Scientist: The target is a Rieske (2Fe-2S) protein from an unclassified Variovorax, possibly just one domain of it. The site spans a patch of strands and nearby loops, and the binder is a 90-residue miniprotein.

Target: MNSLRWISLPGFAPPQAGTRRFLRVEDRSLLVFCIDDVMHAIEDGCPHAGASFFGASLEGCVVKCPAHGLRFDLRTGCMVGGPGLKLKKLPIVFVDGTWRVAFDESPA

Starting binder: GRILYEYEEEKGNQELYYRISKLSGGPEIQVAVYWYNKKTGKQVPFEFVLNEKRLKKDLKKLERRLRRAFKKVGEEKIAEKVLKKVKEVV

Backbone model:
Amino acid sequence: MNSLRWISLPGFAPPQAGTRRFLRVEDRSLLVFCIDDVMHAIEDGCPHAGASFFGASLEGCVVKCPAHGLRFDLRTGCMVGGPGLKLKKLPIVFVDGTWRVAFDESPA
Amino acid sequence: GRILYEYEEEKGNQELYYRISKLSGGPEIQVAVYWYNKKTGKQVPFEFVLNEKRLKKDLKKLERRLRRAFKKVGEEKIAEKVLKKVKEVV
């Protein structure tokens, strides 16, 4: 809990409903999806083989990996019907007029 | 995955990022492209998975789809830039 490091995103324009926005933050690739007015941020990369989700299919809150078709629920990061592969979700908030995203800085 | 090539550029109101990656455990190469215009809000979030066993066929498909994506925003020259690099590294 006190291992989160918050990064301000000055000038970030949140994506329109049903769309996504890509960001590079500290050499990490992030995707932010807007679904039902809720922002869902992930570090880009399918946990199976590393494929990007840039143009990946989205049905409701479920994104489909373009390489092998694995499906993930953006609300939880969890694979649909799967054994426990999980997207790396990142907290994202709007505070004091600025969007912020958090990285988990827990020791290895 | 293994990144074969990665490119990032910000110029005026436009942001361009693309990455060519060999995916883990298989013959797949992914071309992922993101373009965004901060002034108009237009964007191209694009990806395509090539199979090394069908490279010639998949490159033709990639060419058509990437060109179509950038034609929609009037930036076909960006598609050509990306395609040139793809052909060099795959």

Colleague: All structures and binding outcomes here are computed, not measured.

Scientist: Binder Gln30, in strand 3, rests against target Ala51 and Ser52 and hydrogen-bonds to the Ser52 backbone. Does Q30E damage binding?

Colleague: It doesn't; predicted binding is stable. Glutamate keeps those contacts, hydrogen bond included, which may explain the tolerance. The starting design remains the current lead.

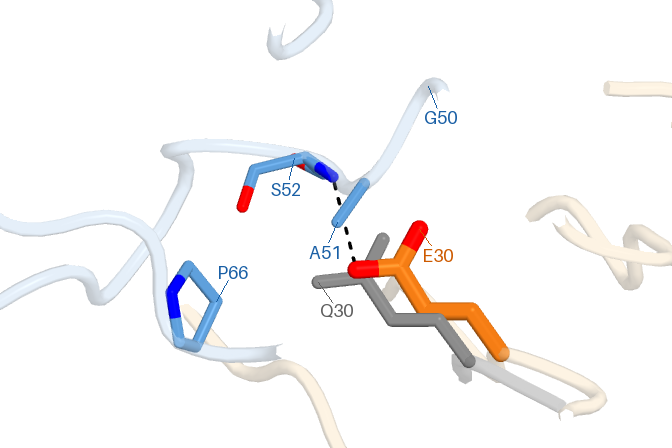
Q30E near target Ala51 and Ser52, with the old side chain gray, the new one orange and target residues blue. Each close-up shows one of several predicted models, with close polar atoms joined by dashes; only those that persist from model to model count as bonds in the text.

Scientist: Binder Glu6, in strand 1, forms a salt bridge with target Arg24, and Ala32, in strand 3, touches target Phe54. Is the E6A, A32M variant worse than the current lead?

Colleague: Yes, it is predicted to be worse. Alanine loses the bridge, while methionine reaches target Phe22 and Ser52 as well as Phe54. Binder Tyr17 loses Phe54, possibly through crowding, but either mutation could be responsible.

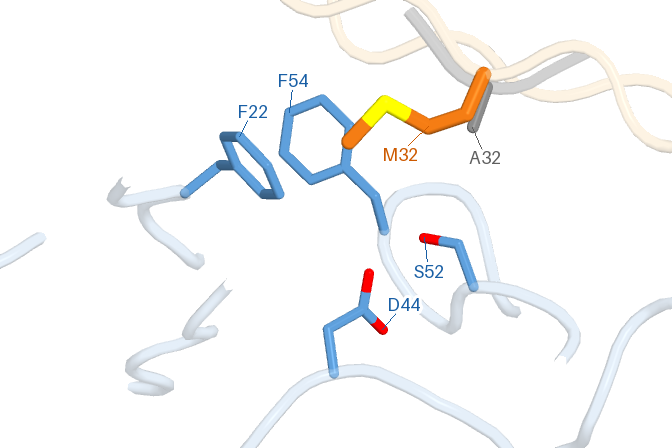
A32M with target Phe22, Ser52 and Phe54.

Scientist: Binder Pro45, in strand 4, only grazes target Phe54 and Gly55. Is P45A better, worse or a tie?

Colleague: A predicted tie. Alanine is just as peripheral, so the proline ring seems to add little.

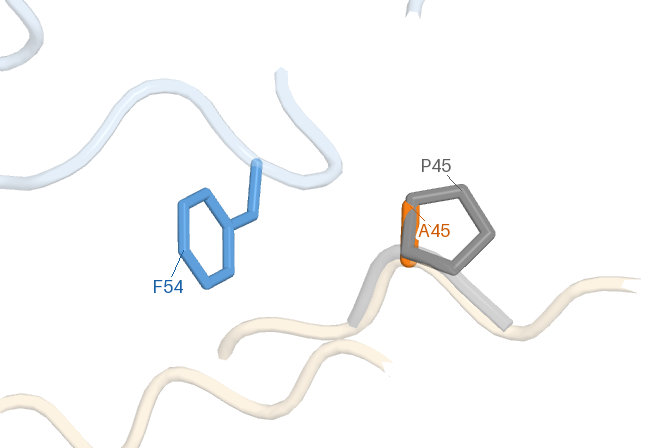
P45A beside target Phe54.

Scientist: Binder Tyr17, in strand 2, lies against target Phe22, Arg24 and Phe54. Does Y17F hurt when paired with E6D, which shortens the binder's bridging glutamate?

Colleague: It does; modelled binding suffers. Aspartate keeps the Arg24 bridge, but phenylalanine retains only Phe22, and binder Arg19 ends up near the like-charged Arg24. Lost packing may matter, though neither mutation is isolated.

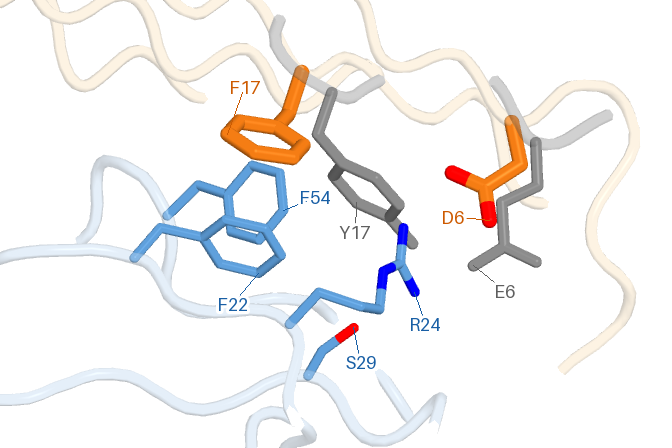
Y17F and E6D near target Phe22, Arg24 and Phe54.

Scientist: Binder Gly25, in a loop, has no lasting target contact. Is G25Y worse than the current lead?

Colleague: No, it's predicted to be better. Tyrosine settles against target His48 and Ala49, probably covering surface that glycine leaves bare. This variant becomes the current lead.

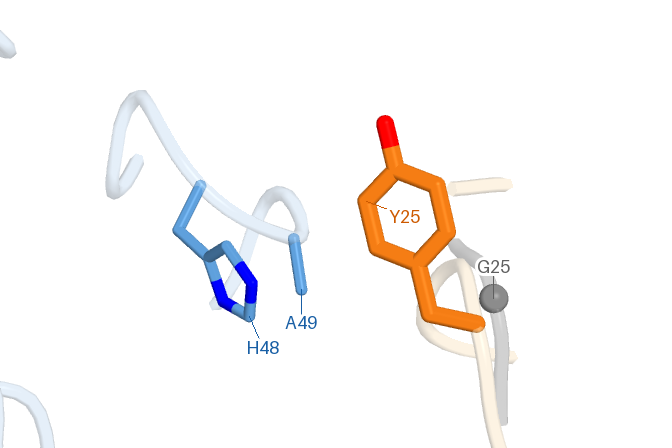
G25Y with target His48 and Ala49.

Scientist: How would you rate Y17F with Y25D, replacing the binder tyrosines at the target's Phe22 patch and at His48 and Ala49?

Colleague: Worse, by prediction. Phe17 keeps all of tyrosine's partners this time. Asp25 hydrogen-bonds to His48 but gives up the packing, and binder Ser24 loses its backbone hydrogen bond to Ala49. That suggests trouble in the loop, without clearing Y17F.

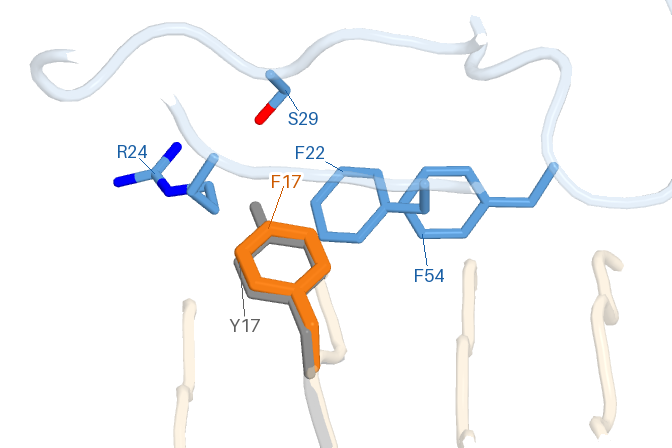
Y17F with target Phe22, Arg24 and Phe54.

Scientist: Binder Val49, in strand 4, sits against target Pro66. Does V49D weaken binding?

Colleague: In the prediction, it does. Aspartate only brushes target Pro66 and Ala67, and binder Tyr34 loses target Arg21. A carboxylate is probably a poor match for these nonpolar loop residues.

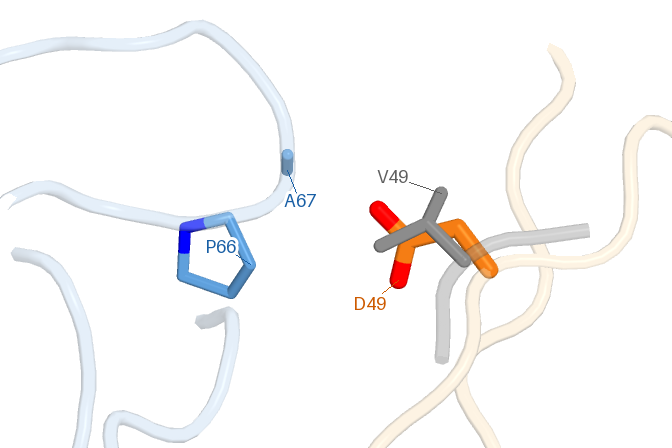
V49D near target Pro66 and Ala67.

Scientist: Back to the binder's Pro45, at the fringe of target Phe54 and Gly55. Does P45R fall below the current lead?

Colleague: Yes, it is computed to be worse. Arginine lies against target Arg20, bringing two positive charges together, and binder Gln43 loses its hydrogen bond to the Arg20 backbone. Repulsion is a plausible cause.

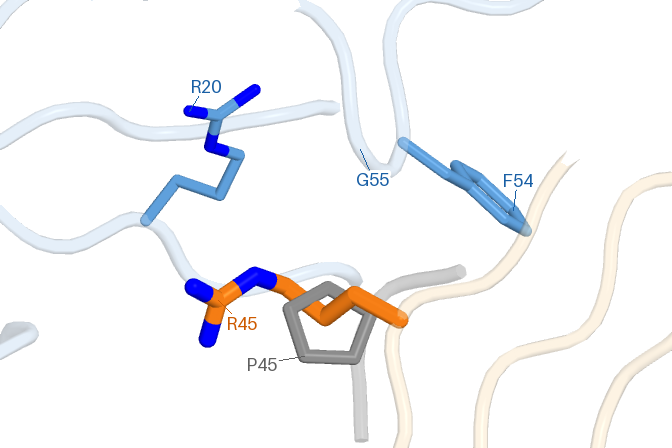
P45R with target Arg20, Phe54 and Gly55.

Scientist: Binder Glu28, in strand 3, hydrogen-bonds to target His68. Better, worse or a tie for E28Y?

Colleague: Predicted worse. Tyrosine touches His68 but makes no hydrogen bond to it, suggesting that bulk cannot replace the polar pairing.

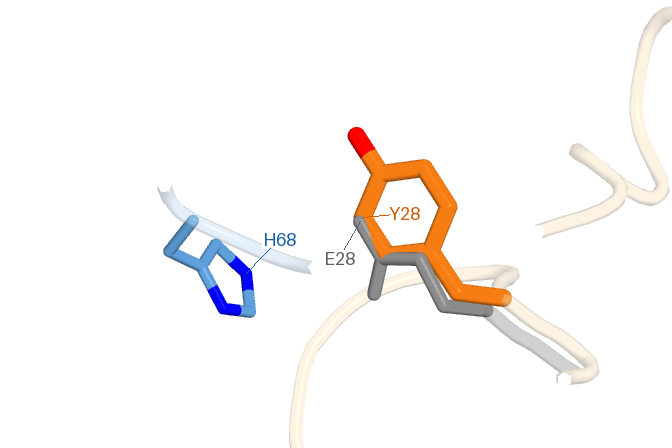
E28Y beside target His68.

Scientist: Binder Glu47, in strand 4, leans on target Gly55 and Pro66. Does E47S harm binding?

Colleague: It doesn't; predicted binding improves. Serine keeps the Pro66 contact and gains no others, so contacts don't explain the gain. Perhaps it helps to remove a charge with no salt-bridge partner. E47S joins G25Y in the current lead.

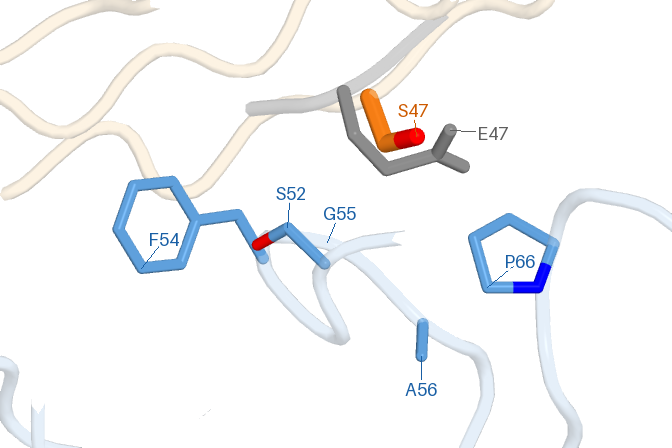
E47S near target Gly55 and Pro66.

Scientist: Binder Leu23, in the loop, touches target Ala51. Is the L23F variant worse than the current lead?

Colleague: Yes, far worse in the model. Phenylalanine also reaches target Ala67 and His68, but binder Ser24 loses its hold on Ala49, and Glu28 its hydrogen bond to His68. The larger ring seems to displace its neighbors.

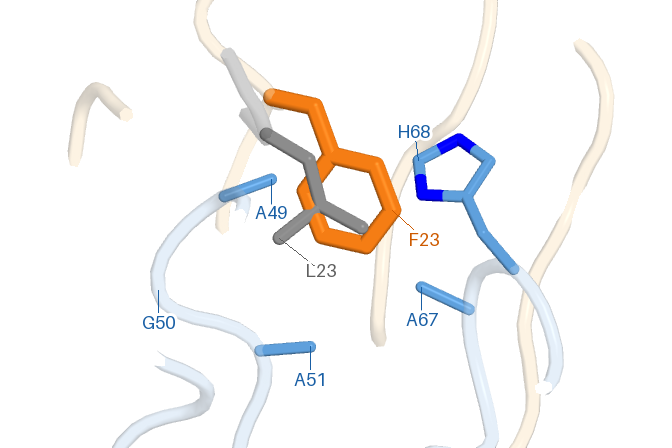
L23F with target Ala49, Ala51, Ala67 and His68.

Scientist: In the current lead, Glu6 bridges to target Arg24, and Tyr17 contacts target Phe22 and Phe54. Where does E6P with Y17L land?

Colleague: At a predicted tie. Proline loses the bridge, leucine keeps both phenylalanines, and binder Tyr34 gains a hydrogen bond to the target's Arg20 backbone. The bridge may be dispensable, or the changes may offset each other.

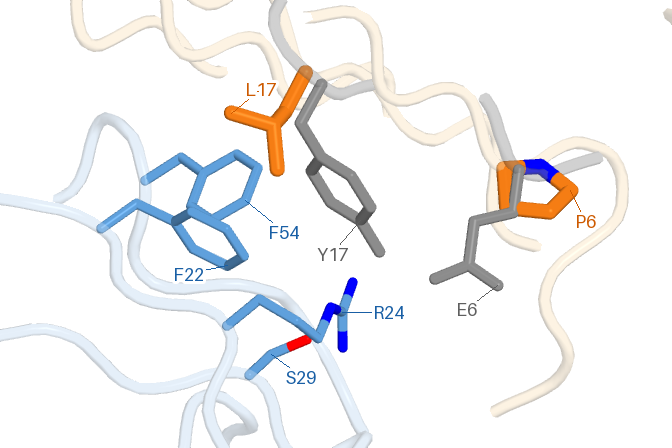
Y17L and E6P near target Phe22, Arg24 and Phe54.

Scientist: Does swapping that same tyrosine on the target's two phenylalanines for lysine, Y17K, damage binding?

Colleague: It does; predicted binding drops. Lysine still touches both rings but puts a positive charge near target Arg24, and binder Glu8 loses its salt bridge to that arginine. The charge is the likely problem.

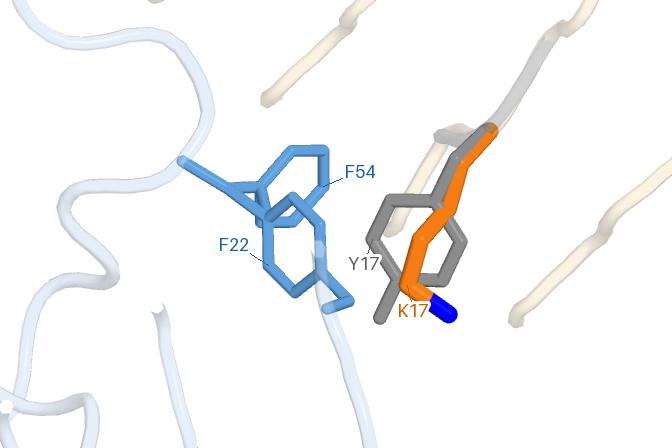
Y17K with target Phe22 and Phe54, the old binder laid onto the new pose.

Scientist: Binder Pro45 now skims target Arg20, Phe54 and Gly55. Is P45A worse on this background?

Colleague: No, the predictions are comparable. Alanine has the backbone NH that proline lacks, and a backbone hydrogen bond to Gly55 appears, but with no clear benefit. Proline stays.

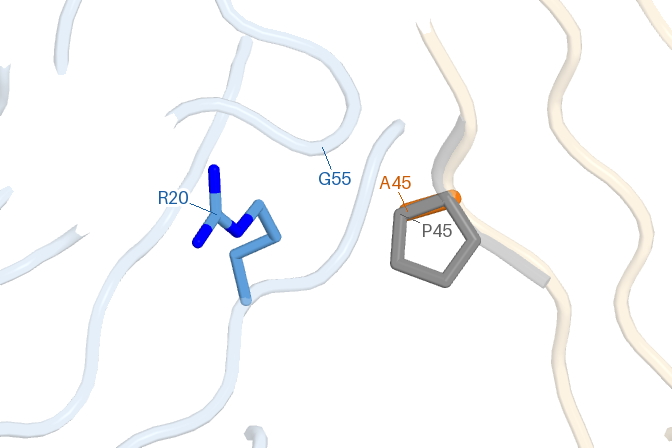
P45A with target Arg20 and Gly55.

Scientist: Binder Gln30 still contacts target Ala51 and Ser52, with its bond to the Ser52 backbone. What is the verdict on Q30L?

Colleague: Far worse, as modelled. Leucine touches both residues but cannot make the hydrogen bond. Since glutamate keeps that bond and ties, a polar tip appears important here.

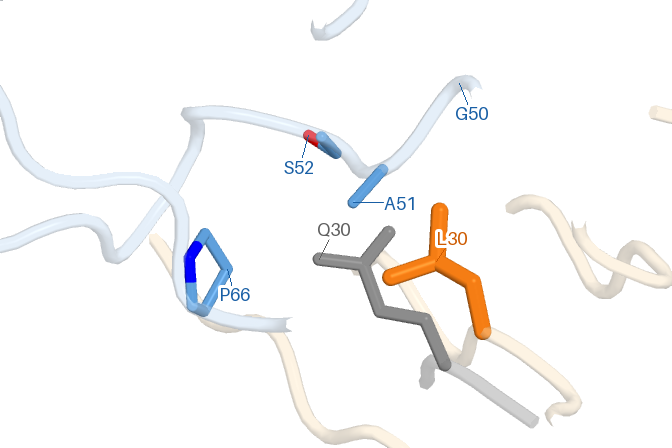
Q30L near target Ala51 and Ser52.

Scientist: Take Y17V, at the target's Phe22 and Phe54, with K61R, at a binder helix position that has no stable target contact. Does binding suffer?

Colleague: It doesn't; it is predicted to improve. Valine keeps both phenylalanines, and Arg61 stays off the interface. Binder Arg19 gains a hydrogen bond to target Ser29, despite nearing Arg24, and Tyr34 moves its hydrogen bond from target Arg21 to the Arg20 backbone. Similar new bonds appear in the tied leucine variant, so they don't fully explain the gain, and neither mutation can take sole credit. Both enter the current lead.

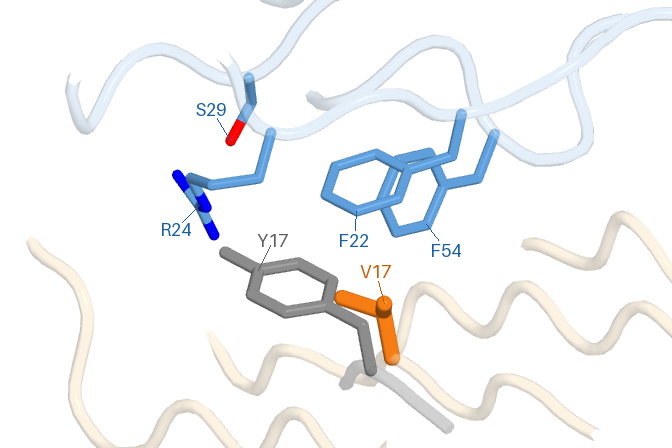
Y17V with target Phe22, Arg24, Ser29 and Phe54.

Scientist: In binder strand 4, Gln43 hydrogen-bonds to the target's Arg20 backbone, and Phe46 hardly meets Phe54 and Gly55. Is Q43F with F46Q worse than the current lead?

Colleague: Yes, predicted worse. Phe43 rests on Arg20 without the hydrogen bond, Gln46 stays marginal, and binder Tyr34 and Pro45 both lose Arg20. That loosening may be the cause, though losing Phe46 could also affect the binder's fold.

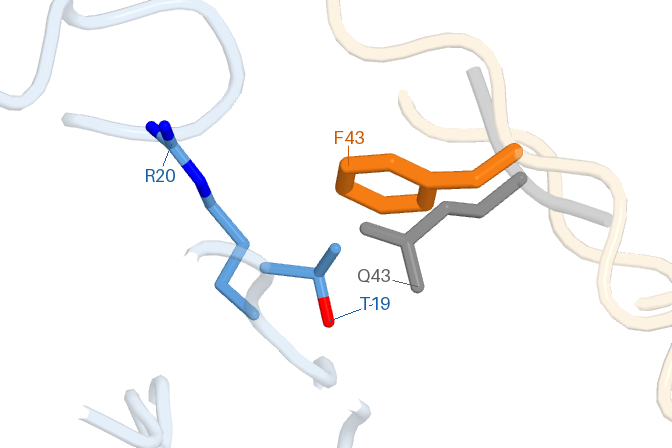
Q43F with target Thr19 and Arg20.

Scientist: Binder Ser24 touches target Ala49 and bonds to it backbone to backbone, while binder Val49 now meets target Ala67. How does S24D with V49I compare?

Colleague: The predictions tie. Aspartate keeps the Ala49 contacts, as a backbone bond needs no particular side chain. Isoleucine stays nonpolar and touches Pro66 too, without evident gain. The current lead stands.

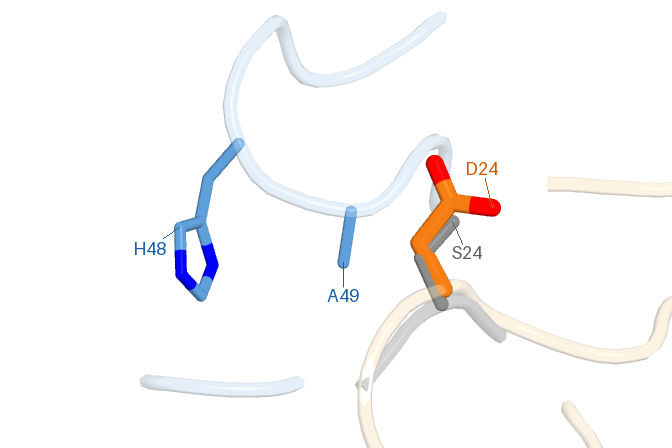
S24D near target His48 and Ala49.

Scientist: Which design is best overall?

Colleague: The one carrying Y17V, G25Y, E47S and K61R. It is predicted to bind far better than the start, with a confidently modelled interface.

Final binder: GRILYEYEEEKGNQELVYRISKLSYGPEIQVAVYWYNKKTGKQVPFSFVLNEKRLKKDLKRLERRLRRAFKKVGEEKIAEKVLKKVKEVV

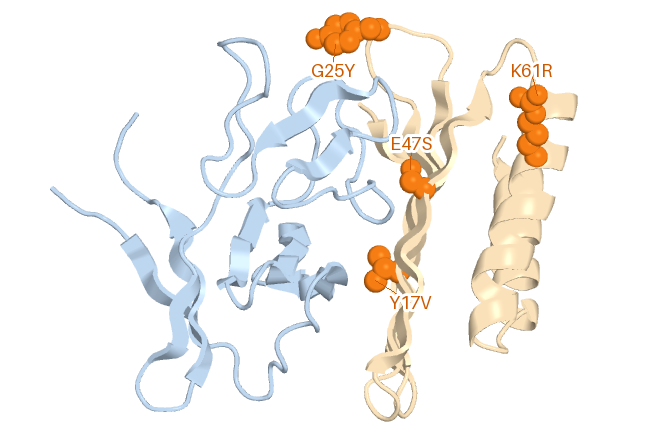
The whole final complex, with the target pale blue, the binder pale orange and side chains that differ from the start as orange spheres.

Scientist: What does this target want from a binder?

Colleague: The predictions favor nonpolar cover for target Phe22 and Phe54, supplied by binder Val17, Ala32 and Tyr34. Around that patch, binder Glu6 and Glu8 pair with target Arg24, and Arg19 with Asp44, although the Glu6 bridge may be optional.

At the target's loops, they favor tyrosine at binder position 25 against His48 and Ala49, leucine at 23 against Ala51, a small serine at 47, and a nonpolar side chain at 49 near Pro66 and Ala67.

They also favor keeping hydrogen bonds from binder 30 to target Ser52, 28 to His68, the backbone of 24 to Ala49 and, less certainly, 43 to Arg20. Avoid replacing the polar side chains at 28 and 30 with hydrophobic bulk, enlarging 23 to phenylalanine, putting aspartate at 49, or adding positive charge at 17 or 45, beside the target's arginines.